# Substitutions in a minibinder against a DUF6593 protein

The target is a DUF6593 domain-containing protein from Agaricomycetes.

Target sequence: MLPTLGMPYFLEDKSGTLLGSEFVDVNDRMRLGFRCTLRDVHRTAYMIYDLTMPSQGAYSFPVATLDYGANNALGTVIFSGRGSMPMSQYLSKMSPFGSSKNRKFIASDGQEYRWSWRGRENFEWMCLNASGYLVAYYNLKLAGEPPYPGSSGCMLTVDESYPHLAVELLTSLLIMRHIAEHNL

Starting binder sequence: SEVKKQRLRRGFFQLPSPQKEYYLSQVKEKAKSGGSPEEVREAAKEIFSPFGLSTEEFYEFLEKL

Here is the predicted structure of the unmutated complex.
Amino acid sequence: MLPTLGMPYFLEDKSGTLLGSEFVDVNDRMRLGFRCTLRDVHRTAYMIYDLTMPSQGAYSFPVATLDYGANNALGTVIFSGRGSMPMSQYLSKMSPFGSSKNRKFIASDGQEYRWSWRGRENFEWMCLNASGYLVAYYNLKLAGEPPYPGSSGCMLTVDESYPHLAVELLTSLLIMRHIAEHNL
Amino acid sequence: SEVKKQRLRRGFFQLPSPQKEYYLSQVKEKAKSGGSPEEVREAAKEIFSPFGLSTEEFYEFLEKL
Repeated sequence: MLPTLGMPYFLEDKSGTLLGSEFVDVNDRMRLGFRCTLRDVHRTAYMIYDLTMPSQGAYSFPVATLDYGANNALGTVIFSGRGSMPMSQYLSKMSPFGSSKNRKFIASDGQEYRWSWRGRENFEWMCLNASGYLVAYYNLKLAGEPPYPGSSGCMLTVDESYPHLAVELLTSLLIMRHIAEHNL
Repeated sequence: SEVKKQRLRRGFFQLPSPQKEYYLSQVKEKAKSGGSPEEVREAAKEIFSPFGLSTEEFYEFLEKL
């Protein structure tokens, strides 16, 4: 049976910043959020939430946690049901001398994925699987586009076949953007 | 709504070229299999209207291929 043509998940980024946001599918099939839950001189922590079912309480239990060290240093990522690991182990550079903005990770499906920065014109972040297939990407609002009410105009697009990785794709994207923001 | 259609159209045009070409190939395949102009038009509508594309936008996109 041929697969039915599906619809990518177009997750609009409400804020466009790393300080907190919601990522809402244009077709309302998914809603993810993150917010700062701790900030002091020694660390900054964010929690990621699956908000797709709003009747369950907006921020009941995080599905992932980002725990950055002092001076925005990389720290620990925690996935509910998978435990914790150092961010630099989770998202490792492609080579010791390679770009910090080009990193790979093993997802919960046991497969390897890679984030790269501006690997193609108009793509700020691209995530490829091991076969080179683009499974997700994050784009900024383009200059000259009209305002998008209730949104930043930035968007995380997840392939129709990869919604089961959406939390992990958002979590890893946020770490990659943090690396770029702080030149780590 | 028109806002939703605008956002879906934006999402479509951001798609990588191979994925855009995949959607278009389904319309082209209908035409090559001897589909009437009406059958081809209905196939195009079914594939592209979920992305909020108008008939004019569809034909403009076809000309670029």

All structures here are computed models, and the binding outcomes drawn from them are predictions, not measurements.

1. The first mutant is R10G/F12Y. Binder R10 forms a salt bridge with target E145, and both packs against and hydrogen-bonds to target Y148 and the G153 backbone. Binder F12 grazes target F10. Computed binding is far weaker than for the starting design, which remains the incumbent, the best design so far and the parent of the next mutant. No reliable bound pose emerges. Losing the arginine's contacts is a likely cause, though F12Y may contribute.

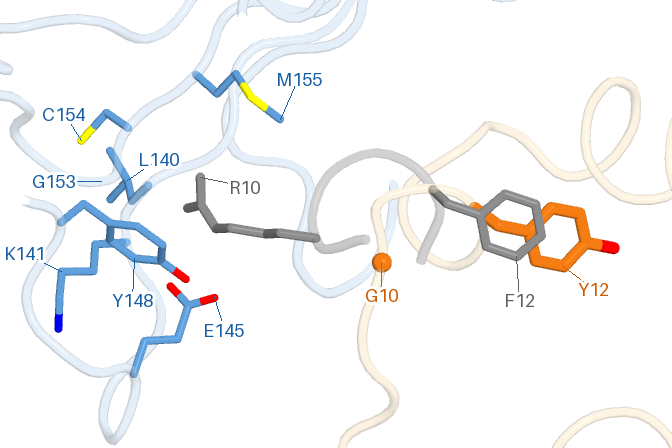
R10G/F12Y is overlaid on the earlier pose, with old side chains gray, new ones orange, and target residues, including E145, Y148 and G153, blue. Here and below, any dashes link polar atoms that lie close in one sampled model; the text follows the consensus of the predictions, so the two can differ.

2. P50I replaces a proline in binder helix 3 that brushes target M7. The screen predicts weaker binding, and the incumbent stays. Binder I50 and L8 both now pack against target M7, so the contacts do not explain the decline.

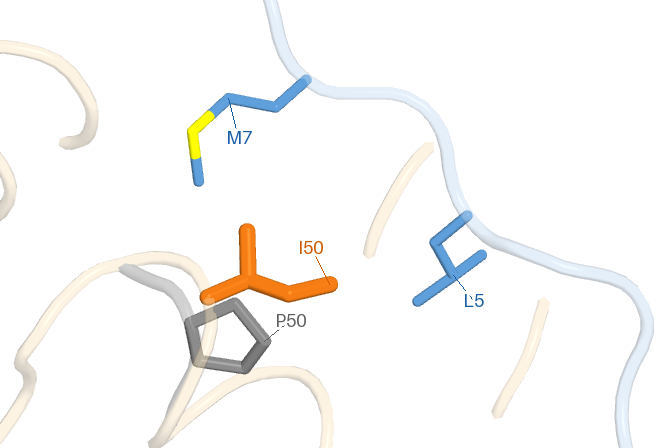
P50I is shown with target L5 and M7.

3. S17Y enlarges a residue in binder helix 2 that has no lasting target contact. The takeaway is that predicted binding holds about steady, and the substitution is not kept. The tyrosine finds no partner either, which probably explains the lack of effect.

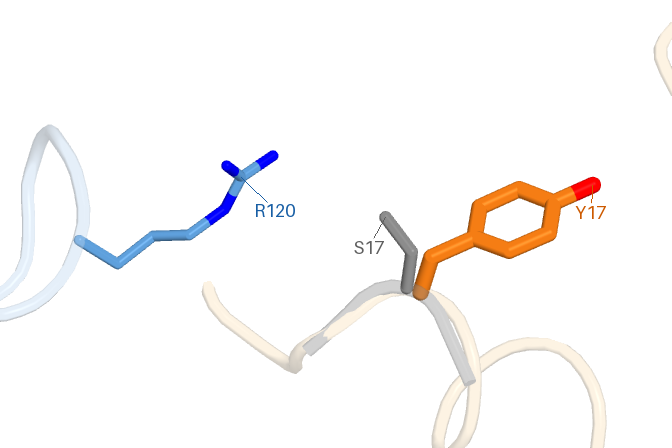
S17Y is shown with target R120.

4. R10I/Q26F changes the binder arginine that pairs with target E145 and a helix 2 glutamine that skims target L5. With these installed, the mutant is expected to be an inferior binder and is set aside. Binder I10 packs against target E145 and Y148, and binder F26 against target P3 and L5. Isoleucine cannot supply the arginine's polar bonds, and the added packing apparently fails to compensate.

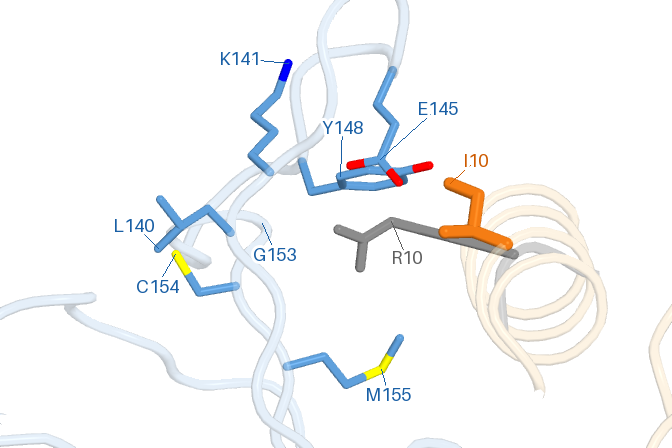
R10I appears beside target E145, Y148 and G153.

5. R10Q/L15S/P16V/F51M alters several parts of the interface. Besides binder R10 at target E145, it replaces loop residues L15, on target F10, and P16, on target L134 and Y137, and helix 3 residue F51, on target M7, P8 and F10. The computed result is far weaker binding, so the incumbent stands. The binder cannot be placed with confidence, plausibly because a charge pair and hydrophobic packing are disturbed together.

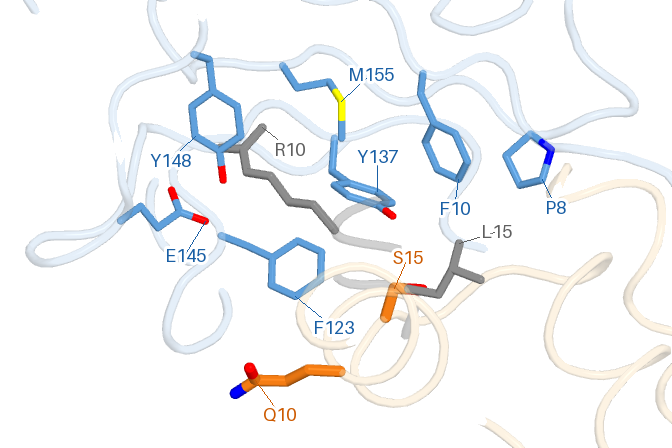
R10Q and L15S are overlaid on the earlier pose near target F10, Y137, E145 and Y148.

6. R10M/F12N replaces the binder arginine that meets target E145, Y148 and G153, and the phenylalanine at the edge of target F10. The screen predicts greatly weakened binding, and the mutant is dropped. There is no dependable pose to inspect. Methionine is long but uncharged, which suggests that length cannot stand in for arginine, although F12N confounds the comparison.

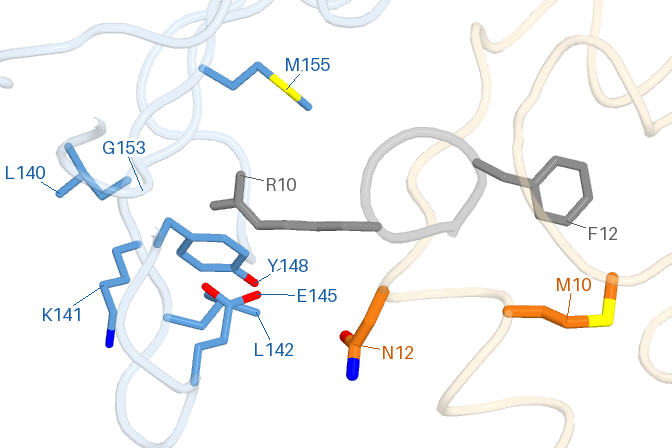
R10M/F12N is overlaid on the earlier pose near target E145, Y148 and G153.

7. L8K/R10G/Y23G/F51N spans three binder helices. L8 rests on target F10 and V26, and R10 pairs with target E145. Binder Y23 touches target L5 and hydrogen-bonds to the G6 backbone, while binder F51 covers target M7, P8 and F10. Predicted binding deteriorates sharply, leaving the incumbent in place. The model settles on no convincing complex, probably because so much packing and polar bonding is removed at once.

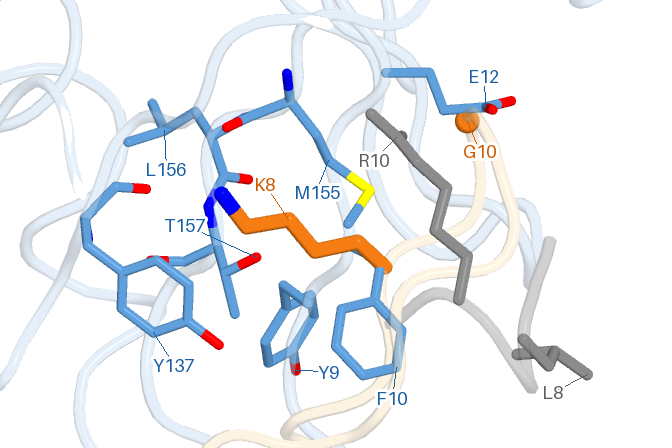
R10G and L8K are overlaid on the earlier pose near target F10, E12 and M155.

8. F12L/P50L changes binder residues that only lightly touch target F10 and M7, respectively. With both leucines installed, the binder is predicted to be far inferior and is discarded. No trustworthy pose results, which such marginal contacts do not explain. These residues may instead help maintain the binder's own shape.

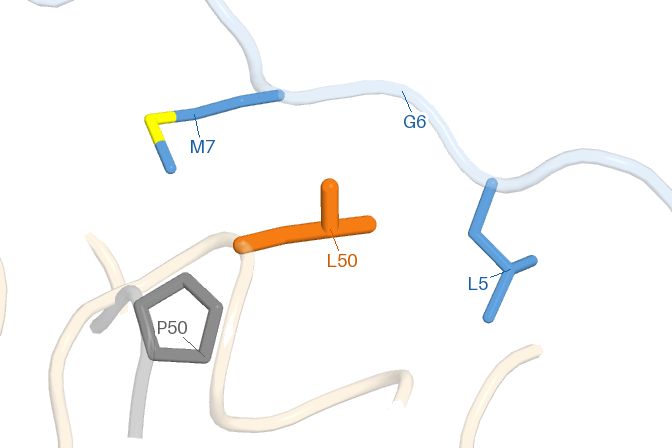
P50L is shown with target L5, G6 and M7.

9. Q19K replaces a glutamine in binder helix 2 that just reaches target D159. Computed binding is tighter, and this mutant becomes the incumbent. Binder K19 forms salt bridges with target D159 and E160. The gain belongs to this lone substitution, most likely because a flexible, positive side chain suits the adjacent carboxylates.

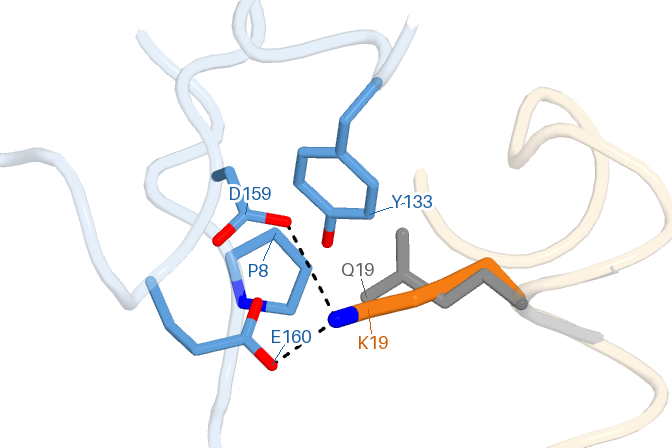
Q19K appears with target Y133, D159 and E160.

10. Q6R changes a residue in binder helix 1 with no persistent target contact. The screen predicts essentially unchanged binding, so the Q19K incumbent stays. Binder R6 hydrogen-bonds to the backbone of target P146 and P147 and packs against P146 and Y148, and binder R7 also meets Y148. However, binder R10 loses its salt bridge to target E145 and its hydrogen bond to Y148, and binder Q26 leaves target L5. Gains and losses seem to cancel.

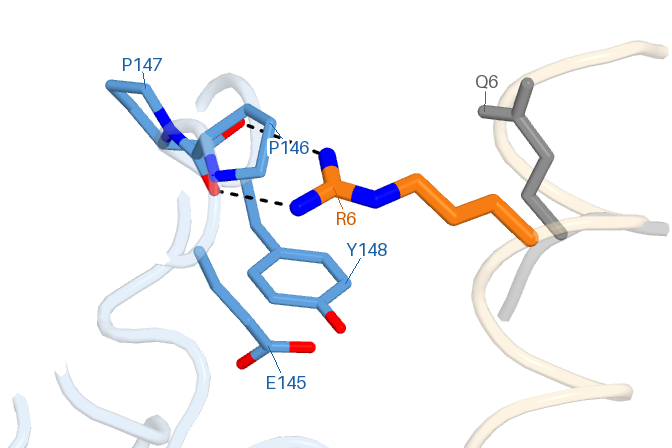
Q6R appears with target E145, P146, P147 and Y148.

11. The next mutant is F13R/K19Q/A43F/I47V. Binder K19 pairs with target D159 and E160, binder I47 rests on target L5, and binder F13 and A43 make no steady contact. The takeaway is that predicted binding deteriorates, and none of these is kept. Binder Q19 manages only a hydrogen bond to target D159, while binder V47 still meets target L5 and the other two remain unengaged. The lost salt bridges are the likeliest cause, consistent with mutant 9.

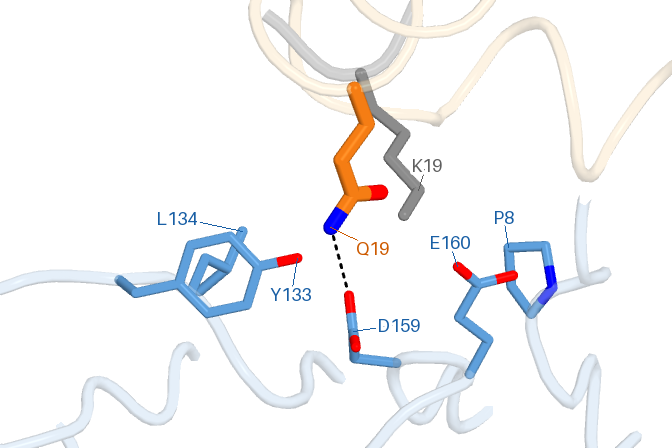
K19Q is shown with target Y133, D159 and E160.

12. K19R/I47M/P50I/F51M changes the binder lysine at target D159 and E160, along with helix 3 residues that meet target L5, M7, P8 and F10. With these installed, a far inferior binder is expected, and the incumbent holds. The model gives no reliable placement. Because arginine keeps the positive charge, suspicion falls on helix 3, where P50I alone is already unfavorable.

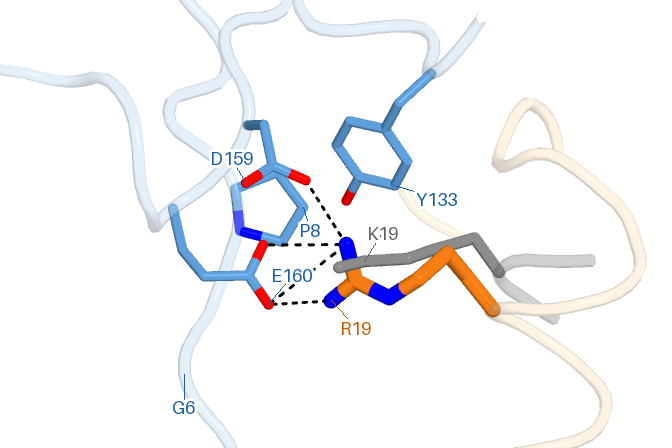
K19R is shown with target Y133, D159 and E160.

13. R10I/Q26V replaces the binder arginine at target E145, Y148 and G153, and a glutamine that in this incumbent lies against target L5. The screen predicts much weaker binding, and the mutant is rejected. Binder I10 retains only packing with target E145, and binder V26 has no steady partner. Binder R7 loses its hydrogen bond to the target P149 backbone, and binder F51 leaves target P8. New packing by binder R7 and Q14, on target Y148 and L142, apparently cannot offset these losses.

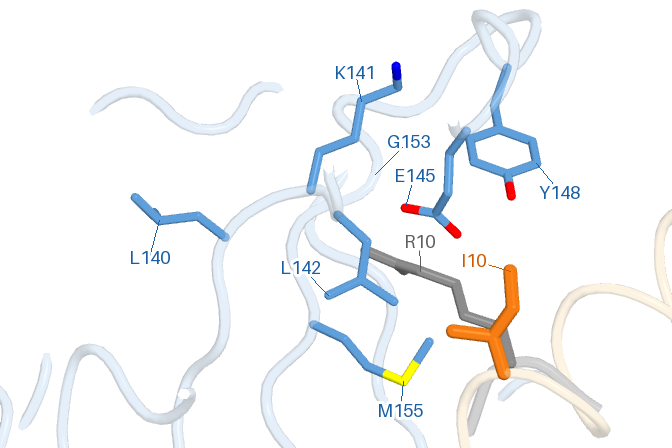
R10I appears beside target L142, E145, Y148 and G153.

14. R9K/Y22Q changes a binder helix 1 arginine with no steady contact and a helix 2 tyrosine lying on target L5. Tighter binding is computed, and both substitutions join Q19K in the incumbent. Binder K9 stays unengaged and Q22 still meets target L5. Binder Q26 and I47 lose their packing on that leucine, as does binder R10 on target G153. The contacts do not explain the gain, and neither substitution can be credited alone.

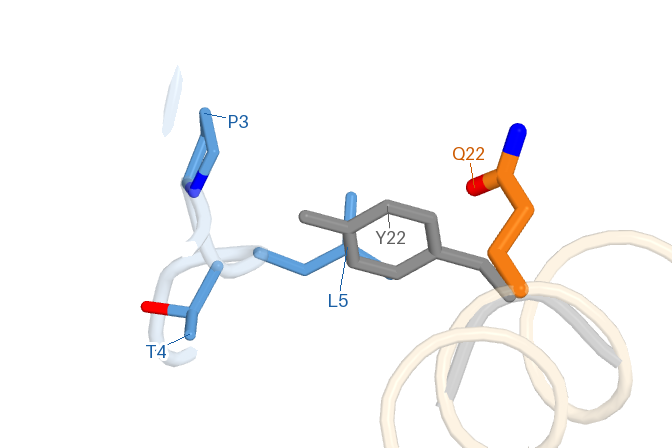
Y22Q is shown with target P3, T4 and L5.

15. P18E/L24V/I47V/F61L changes residues in binder helices 2, 3 and 4, none of which steadily touches the target in the incumbent. Predicted binding improves, and all four are carried forward. Binder E18 forms a salt bridge with target R120, while the other three remain unengaged. Binder R10 regains its packing on target G153, and binder L15 leaves target F10. The new charge pair is a plausible reason, but no mutant isolates it.

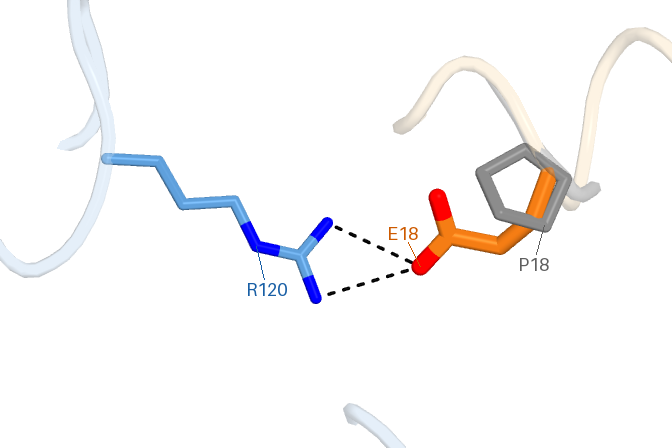
P18E is shown with target R120.

The best design overall is R9K/P18E/Q19K/Y22Q/L24V/I47V/F61L. Its interface is modeled with confidence, and it is predicted to bind far better than the start.

Final binder sequence: SEVKKQRLKRGFFQLPSEKKEQYVSQVKEKAKSGGSPEEVREAAKEVFSPFGLSTEEFYELLEKL

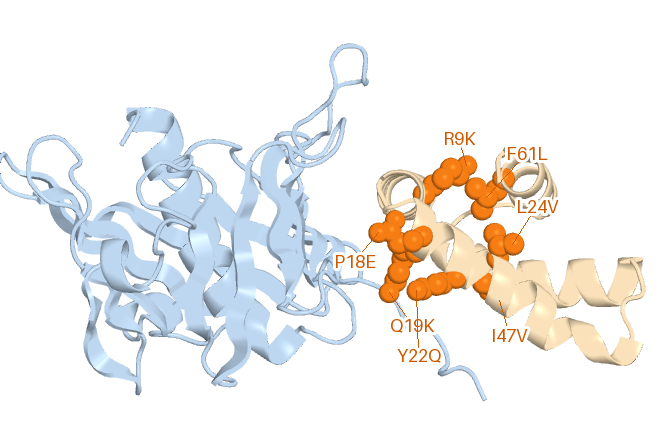
The whole final complex shows the target in pale blue and the binder in pale orange, with side chains that differ from the start as orange spheres.

The predictions favor a binder that complements this target's charges. The clearest case is lysine at binder position 19, facing target D159 and E160. Arginine at 10 suits target E145, Y148 and G153: every mutant replacing it fares worse, although each carries other substitutions too. Glutamate at 18, facing target R120, is supported only as part of a group.

The rest of the modeled interface relies on residues never varied alone. Hydrophobic binder L8 and F51 share target F10, and binder P16 lies against target F123, L134 and Y137. Binder Y23 packs on target L5 and bonds to the G6 backbone, with glutamines at 22 and 26 also meeting that leucine. Binder R7 pairs with target E12, and binder K4 hydrogen-bonds to target N27.

The predictions disfavor neutral residues at binder positions 10 and 19, and wholesale replacement of the hydrophobic contacts with small or polar side chains. They also caution against replacing binder P50 or, less certainly, F12, however little these residues touch the target.